The target is a response regulator from Pseudomonadota, and the sequence shown may be one domain of it: MPNETLKRILCVEDEADIQAIVRIALEAVGGFELMVCGSGHDALRDAPTYEPDLILLDVMMPKLDGPATLVELRKQPSLKNTPIVFMTAKVQTHEVEQYRKMGAADVIAKPFDPMTLSDTLRGIWNNVP

The starting binder, a 63-residue minibinder, is the first reference: MEEEIKRLVIKLIKRMIKTNPEFSEELRKKFFKELKRADSIEELFKLLKELQAAAVKLRELRR

Computed backbone of the complex, before any changes:
């Protein structure tokens, strides 16, 4: 069962510029507690201890990509039910359906709006069963 | 609080324009000109999204 208020977000993103944009959007604008992991492997290491309420996960990353990272994160008992939201430049309908079948709570297009990203994540959070 | 966010956004925009290897000199000049004209937080965030879009598009062309 998720917390009643979205507070702690883990973002997994390998691009430094996108990481910085996410920090402005979610920390400065959104007021969230934020951890940024630069790789899927770093997320697997750090997410269980951080205990995020929601994971924002880039699809296209070198070595361990977003879908593979999601599969490995779900093996962690503490993260089994944690909402995972993909970020992707490719938001074709069939790709979004496939990500949802994998267990993603939602998919966000890149480029995202840094002024409204926090409200988007709150909306997704409020709709998680 | 708004002024602090504007300062952070301006700083990031300048860094992205200067350091993104995918941006041509002409694109850098365009973005700096747009930054000079931006007055509101909304205009600054719009420009930041444009920088993000350019970076995403240029990276996707190389994959």
């Amino acid at each position: 069962m998720p917390n009643e208020t979205l507070k702690r977000i883990l973002c997994v993103e390998d691009e430094a510029d996108i990481q910085a944009i996410v920090r402005i959007a979610l920390e400065a604008v959104g007021g969230f507690e934020l951890m940024v992991c630069g790789s899927g492997h770093d997320a697997l290491r750090d997410a269980p201890t951080y205990e995020p309420d929601l994971i924002l996960l880039d699809v296209m990353m070198p070595k361990l990509d977003g879908p593979a990272t999601l599969v490995e994160l779900r093996k962690q008992p503490s993260l089994k039910n944690t909402p995972i939201v993909f970020m992707t430049a490719k938001v074709q309908t069939h790709e979004v359906e496939q990500y949802r079948k994998m267990g993603a709570a939602d998919v966000i297009a890149k480029p995202f709006d840094p002024m409204t990203l926090s409200d988007t994540l709150r909306g997704i959070w409020n709709n998680v069963p | 609080m708004e002024e602090e966010i504007k300062r952070l956004v301006i700083k990031l925009i300048k860094r992205m324009i200067k350091t993104n290897p995918e941006f041509s000199e002409e694109l850098r000049k365009k973005f700096f000109k747009e930054l000079k004209r931006a007055d509101s937080i909304e205009e600054l965030f719009k420009l930041l999204k444009e920088l993000q879009a350019a970076a995403v598009k240029l990276r996707e062309l190389r994959r």

Every structure and every outcome here is computed; nothing has been measured, so whether any of these designs binds is unknown.

The binder docks against target helices carrying Asp17, Ile18, Ala20, Ile21, Ile24, Ala28 and Val29, and against loops carrying Asp14, Glu15, Met60, Ala89, Lys90 and the stretch from Lys110 to Met115. The site is therefore a greasy helical patch with acidic residues at one end and a mixed loop alongside.

Two binder helices cover it. On helix 1, Ile5, Val9, Leu12 and Met16 line the greasy patch, while Arg15 forms a salt bridge with target Asp17. On helix 3, Phe45 and Leu48 reach both the patch and the loop, Lys49, Gln52 and Ala53 follow the loop, and Arg59 pairs with target Asp14 and Glu15. Each variant below is built on the reference, the best design so far, and replaces it only if predicted to bind better.

### Variant 1: Q52L

Gln52, on helix 3, packs against target Ile21, Pro111 and Phe112, and its side chain hydrogen-bonds to the backbone of Phe112. The mutation puts a greasy side chain of similar size there. Relative to the reference, Q52L is predicted to make an equivalent binder of the target, so the reference stays. Leu52 loses the hydrogen bond but adds contact with Ile18. One probably offsets the other, since leucine suits a greasy neighbor and glutamine a polar one.

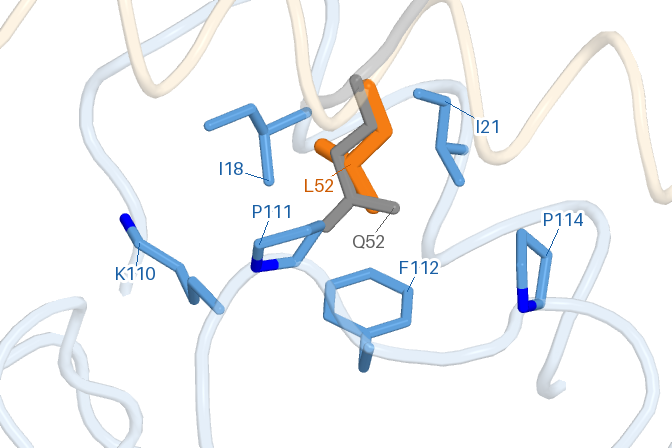
Q52L in close-up, with the old side chain gray, the new one orange and target residues, including Ile21, Pro111 and Phe112, blue. Throughout, dashed lines are the polar contacts of just the one model drawn; some don't hold up in repeat predictions, and the text doesn't count them.

### Variant 2: F45M and Q52F

Two helix 3 residues change together. Phe45 packs against target Ile24, Val29, Pro114 and Met115; Gln52 has the contacts just described. As for F45M with Q52F, the binder is expected to end up binding about as well as before, and the reference is kept. Met45 holds only Met115, whereas Phe52 keeps its three packing partners and adds Ile18. Losses at one position may be balanced by gains at the other, but the pair cannot show this.

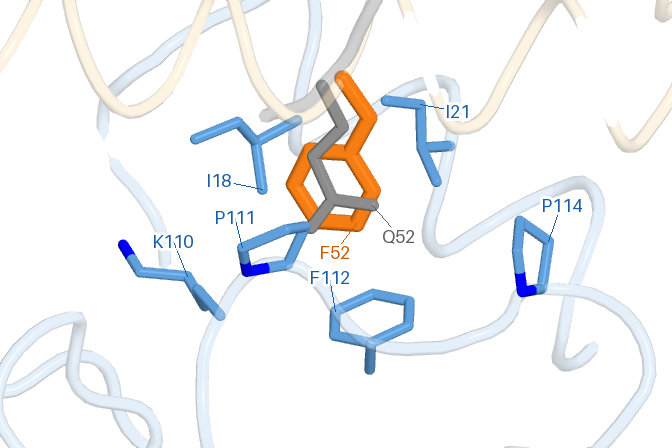
Q52F in close-up, with target residues Ile18, Ile21, Pro111 and Phe112.

### Variant 3: E42K

Glu42, near the start of helix 3, packs against target Met115. The mutation reverses its charge. E42K is predicted to be neutral for binding, and the reference does not change. Lys42 makes only marginal contact with Met115. Methionine is uncharged, so the sign of the charge opposite it probably matters little.

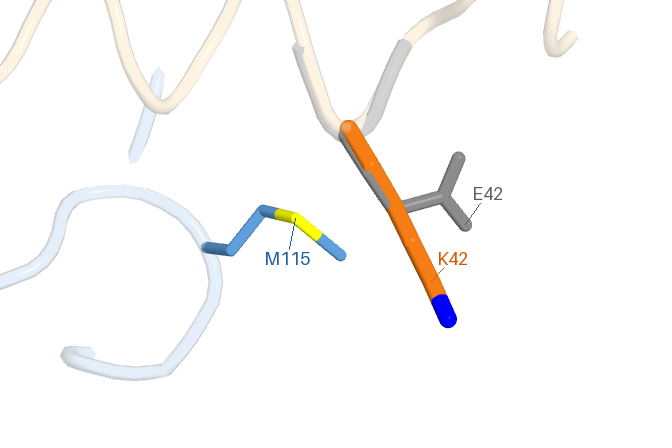
E42K in close-up, with target residue Met115.

### Variant 4: L12W

Leu12, in the middle of helix 1, packs against target Ala20, Ile21 and Ile24. The mutation swaps it for the much larger, aromatic tryptophan. The L12W change is predicted to hurt binding badly, and the reference stays. The model no longer places the binder reliably, so there are no new contacts to read. The likely reason is size: tryptophan is probably too bulky for a spot that leucine fills.

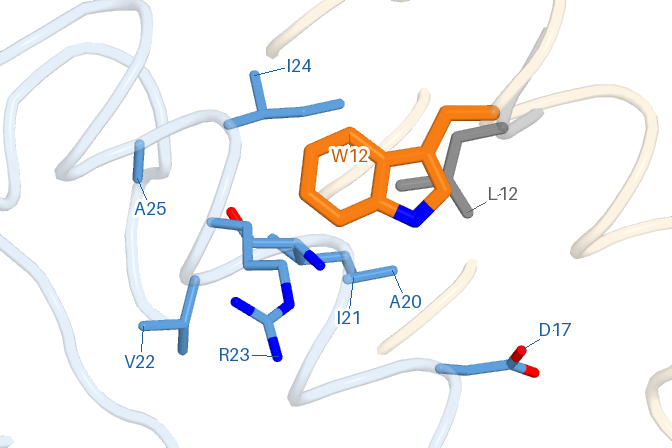
L12W laid onto the reference pose, with target residues Ala20, Ile21 and Ile24 among those drawn.

### Variant 5: Q52M and E60A

Gln52 is changed again, now alongside Glu60, which packs against target Ala89 from farther along helix 3. Relative to the reference, Q52M with E60A is predicted to make an equivalent binder, so the reference remains. Met52 gives up the hydrogen bond but touches Ile18 and Pro114 as well as the original three residues. Ala60 has no lasting contact with the target. Added greasy contact at position 52 may make up for what is lost, though the two mutations are not separated.

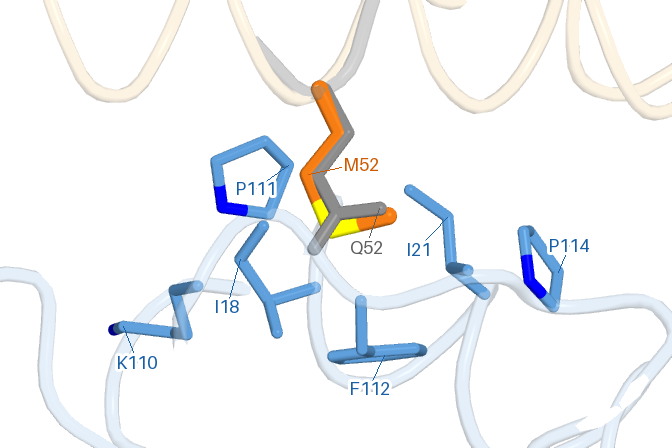
Q52M in close-up, with target residues Ile18, Ile21, Pro111, Phe112 and Pro114.

### Variant 6: K49E and R63N

Lys49, on helix 3, packs against target Pro111, Phe112, Asp113 and Pro114. Arg63, the last residue, packs against target Met60. The mutations turn a positive charge negative and shorten a long side chain. As for K49E with R63N, the binder is predicted to end up binding worse, and the reference is retained. Glu49 loses Pro111 and sits near Asp113, which is also negative; Asn63 has no steady partner. Repulsion between like charges is a plausible cause, but the loss at position 63 may contribute.

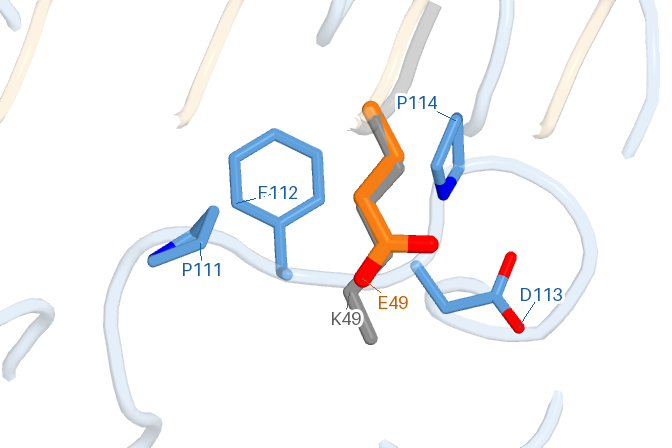
K49E in close-up, with target residues Pro111, Phe112, Asp113 and Pro114.

### Variant 7: P21K and I41L

Pro21 lies in the loop after helix 1 and Ile41 in helix 3. Neither has a steady contact with the target. P21K with I41L is predicted to be neutral for binding, and the reference stands. Lys21 and Leu41 do not touch the target either, which fits the lack of effect.

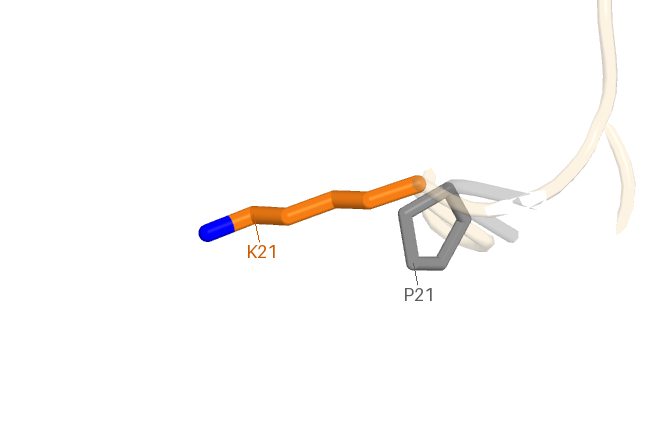
P21K in close-up, with no target residue near enough to be drawn.

### Variant 8: E42V

Glu42, which packs against target Met115, now becomes a small, greasy valine. The E42V change is predicted to be neutral for binding, so the reference stays. Val42 keeps the contact with Met115. With lysine also neutral here, this position seems tolerant of charge, size and polarity.

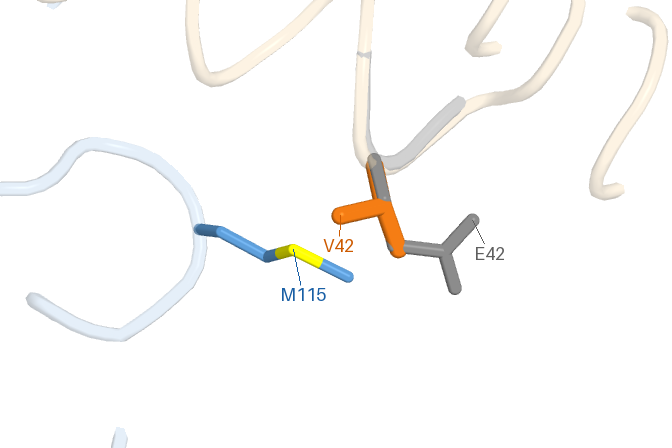
E42V in close-up, with target residue Met115.

### Variant 9: I5N

Ile5, near the start of helix 1, packs against target Ala28 and Val29. The mutation replaces a greasy side chain with a polar one. Relative to the reference, I5N is predicted to make a poorer binder of the target and is not carried forward. Asn5 has only faint contact with the same two residues. A polar amide is probably a poor partner for alanine and valine.

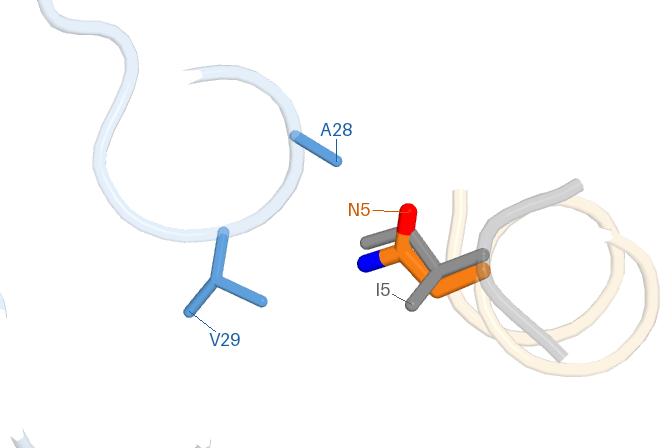
I5N in close-up, with target residues Ala28 and Val29.

### Variant 10: F45H

Phe45 packs against target Ile24, Val29, Pro114 and Met115. Histidine is also aromatic, but smaller and more polar. As for F45H, the binder is predicted to end up binding much worse, and the reference is unchanged. The binder no longer settles into a dependable modelled position, so no contacts can be compared. Histidine's polarity is the likely problem among such greasy neighbors.

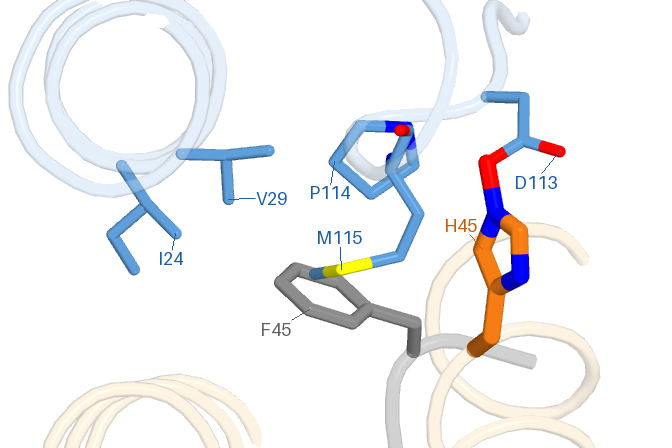
F45H in close-up, with target residues Ile24, Val29, Pro114 and Met115 among those drawn.

### Variant 11: L44F

Leu44 sits beside Phe45 on helix 3 but has no steady contact with the target. The mutation makes it larger and aromatic. L44F is predicted to be favorable for binding, and this variant becomes the new reference. Phe44 does not touch the target either, so the contacts do not explain the gain. An indirect effect through the binder's own packing is possible, but unproven.

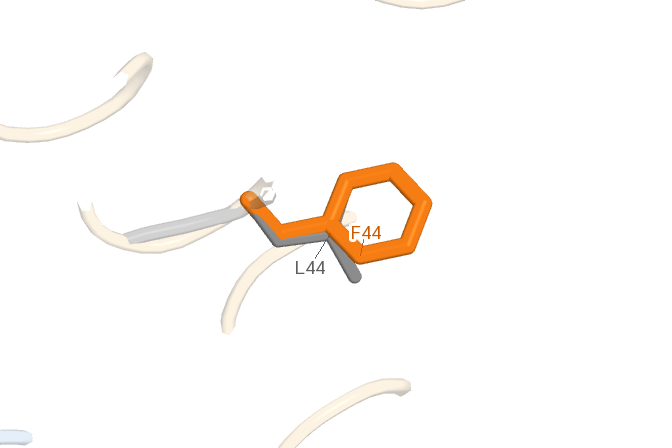
L44F in close-up, with no target residue near enough to be drawn.

### Variant 12: R62S

Arg62, near the end of helix 3, only grazes target Glu15. The mutation removes its charge and most of its length. The R62S change is predicted to be neutral for binding, and the L44F design remains the reference. Ser62 does not reach the target. So slight a contact probably contributed little, despite the opposite charges.

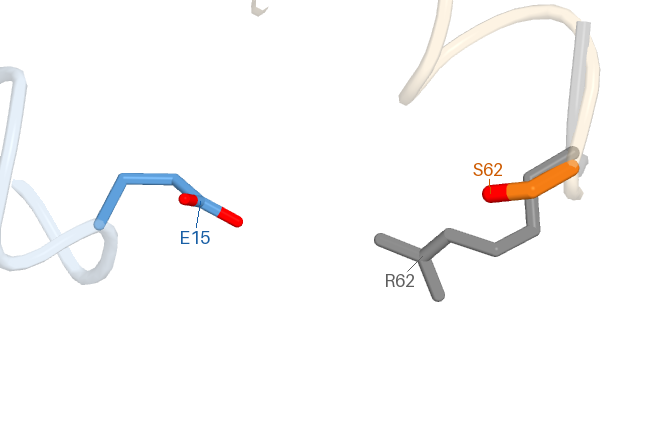
R62S in close-up, with target residue Glu15.

### Variant 13: F45L

Phe45 still packs against target Ile24, Val29, Pro114 and Met115. Leucine is greasy too, but smaller and not aromatic. Relative to the reference, F45L is predicted to make a poorer binder of the target, so the reference stays. Leu45 keeps Pro114 and Met115 but loses Ile24 and Val29. That loss may matter, yet it cannot be the whole reason: Met45 lost them too in the earlier double variant, with no predicted penalty.

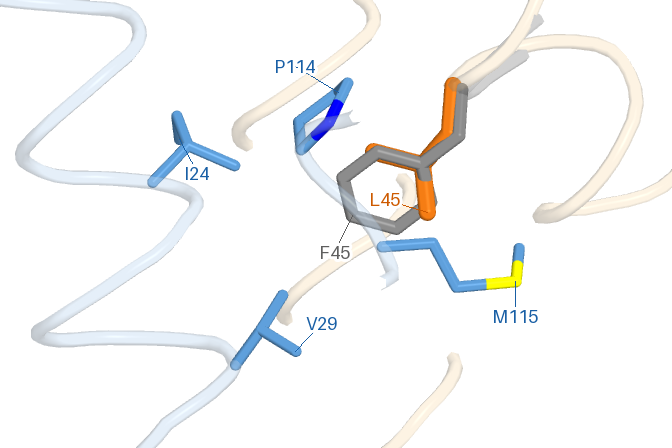
F45L in close-up, with target residues Ile24, Val29, Pro114 and Met115.

### Variant 14: K49F and A55L

Lys49 packs against target Pro111, Phe112, Asp113 and Pro114, while Ala55, further along helix 3, has no steady contact. Both become larger, greasy residues. As for K49F with A55L, the binder is predicted to end up binding better, and the double variant becomes the reference. Phe49 keeps all four of the lysine's partners, and Leu55 gains Glu15 and Ile18. More greasy surface against the target is a likely reason, but the share of each mutation is unknown.

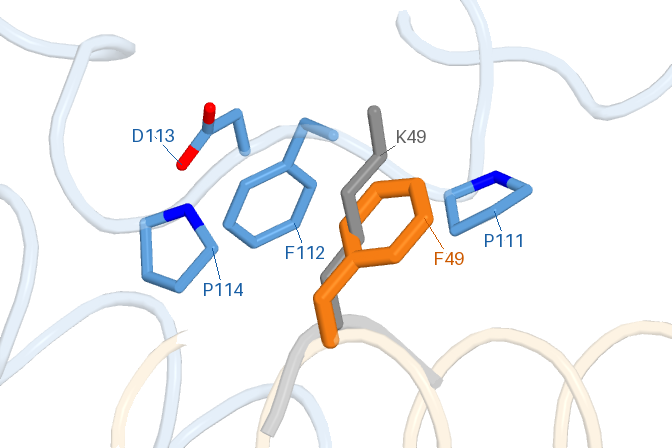
K49F in close-up, with target residues Pro111, Phe112, Asp113 and Pro114.

### Variant 15: F45M

Phe45 keeps its four partners, target Ile24, Val29, Pro114 and Met115, in the new reference. Here methionine is tried alone. F45M is predicted to be neutral for binding, and the reference holds. Met45 touches only Pro114 and Met115, the same pair that Leu45 kept. The contacts therefore do not show why methionine is tolerated and leucine is not.

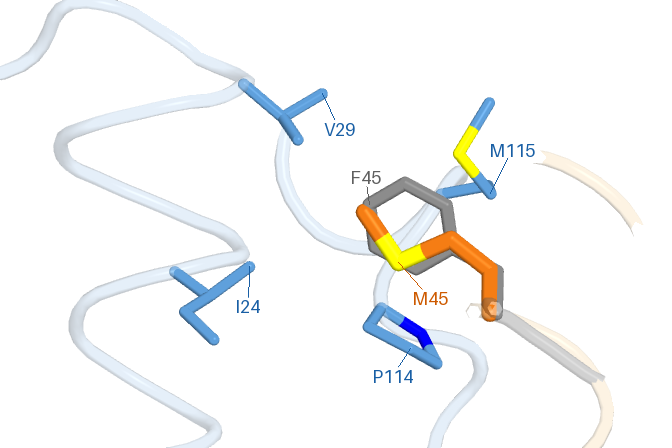
F45M in close-up, with target residues Ile24, Val29, Pro114 and Met115.

### Variant 16: L8M

Leu8, on helix 1, makes slight contact with target Ile24 and Ala28. The mutation keeps it greasy but makes it longer and more flexible. The L8M change is predicted to be neutral for binding, so the reference stays. Met8 packs more fully against the same two residues, yet the extra contact brings no predicted gain.

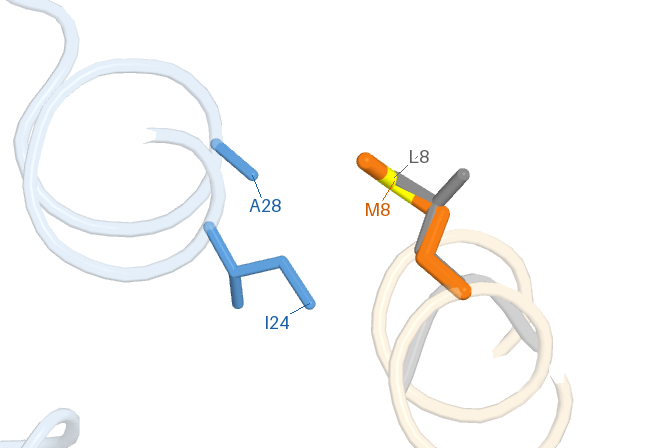
L8M in close-up, with target residues Ile24 and Ala28.

### Variant 17: I41L

Ile41, on helix 3, has no steady contact with the target. The mutation exchanges it for another greasy residue of the same size. Relative to the reference, I41L is predicted to make an equivalent binder, and the reference is kept. Leu41 makes no contact either, as expected for so mild a change away from the interface.

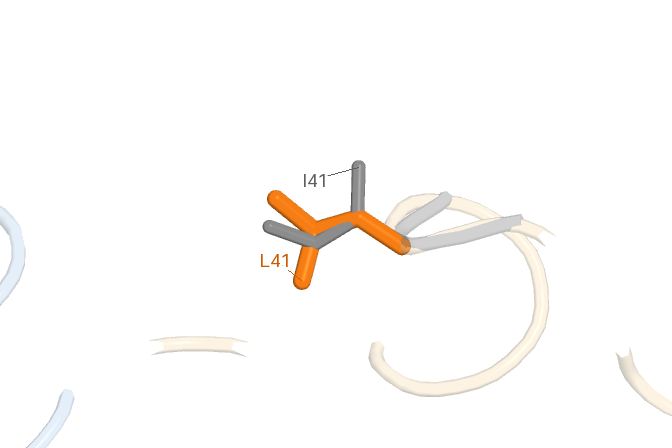
I41L in close-up, with no target residue near enough to be drawn.

### Variant 18: K36R and F45M

Lys36, on helix 2, does not touch the target; Phe45 has its usual four partners. As for K36R with F45M, the binder is predicted to end up binding about as well as before, and the reference stays. Arg36 remains out of contact and keeps the positive charge. Met45 again holds Pro114 and Met115, matching the result for F45M alone.

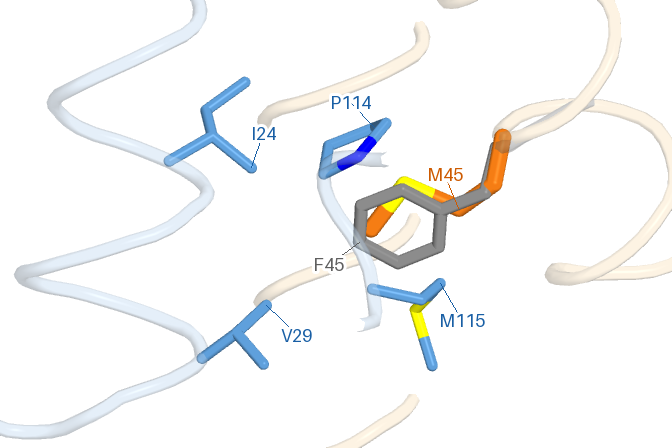
F45M in close-up, from the variant that also carries K36R, with target residues Ile24, Val29, Pro114 and Met115.

### Variant 19: F49W

Phe49, introduced with A55L, packs against target Pro111, Phe112, Asp113 and Pro114. Tryptophan is a larger aromatic. F49W is predicted to be neutral for binding, and the reference is not replaced. Trp49 packs against Pro111 and Pro114 only. Both side chains are broad and aromatic, which may be why the switch costs nothing.

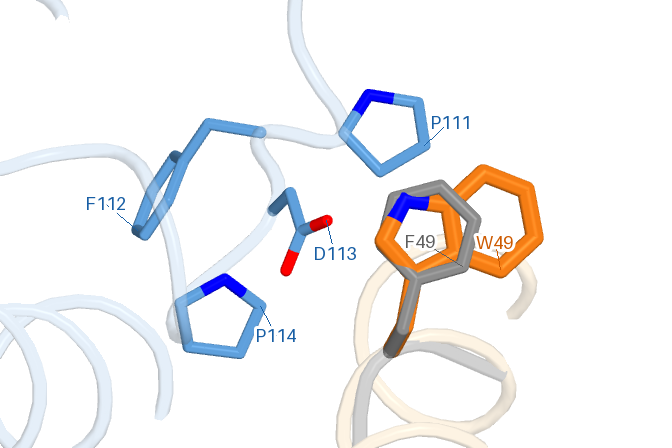
F49W in close-up, with target residues Pro111, Phe112, Asp113 and Pro114.

### The final design

The best design overall is the double variant K49F with A55L, built on L44F; it is predicted to bind better than the start: MEEEIKRLVIKLIKRMIKTNPEFSEELRKKFFKELKRADSIEEFFKLLFELQAALVKLRELRR

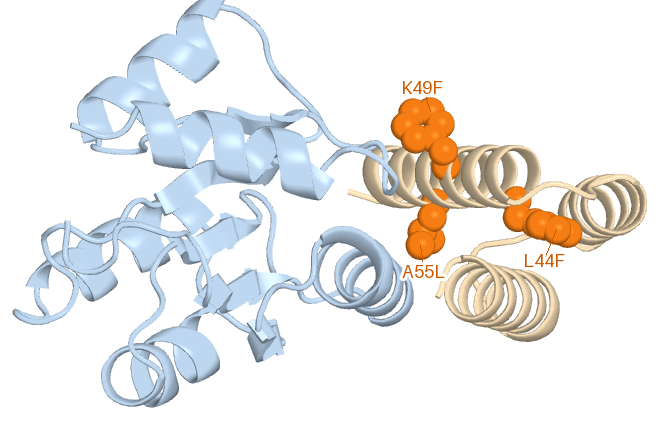
The whole final complex, with the target pale blue, the binder pale orange and the side chains that differ from the start shown as orange spheres.

### What this target wants from a binder

The predictions favor a greasy face on helix 1. Position 5 wants a greasy side chain against Ala28 and Val29, and asparagine is predicted to weaken binding. Position 12 wants something of leucine's size against Ala20, Ile21 and Ile24, and tryptophan is best avoided. Position 8 accepts leucine or methionine.

On helix 3, position 45 carries much of the interface. Phenylalanine and methionine both serve there, leucine is predicted to be worse, and histidine much worse. Position 49, beside Pro111 and Pro114, appears to favor a broad aromatic, though phenylalanine was tested only together with A55L. Glutamate is best avoided near Asp113, with the caution that it was tried only alongside R63N. Position 52 tolerates glutamine or a greasy residue, and position 42 accepts almost anything tried.

Arg59 stays paired with target Asp14 in the final model, so a positive charge there looks sensible, although no variant tests it. Finally, L44F is a reminder that a residue with no target contact can still change the prediction, for reasons the contacts do not reveal.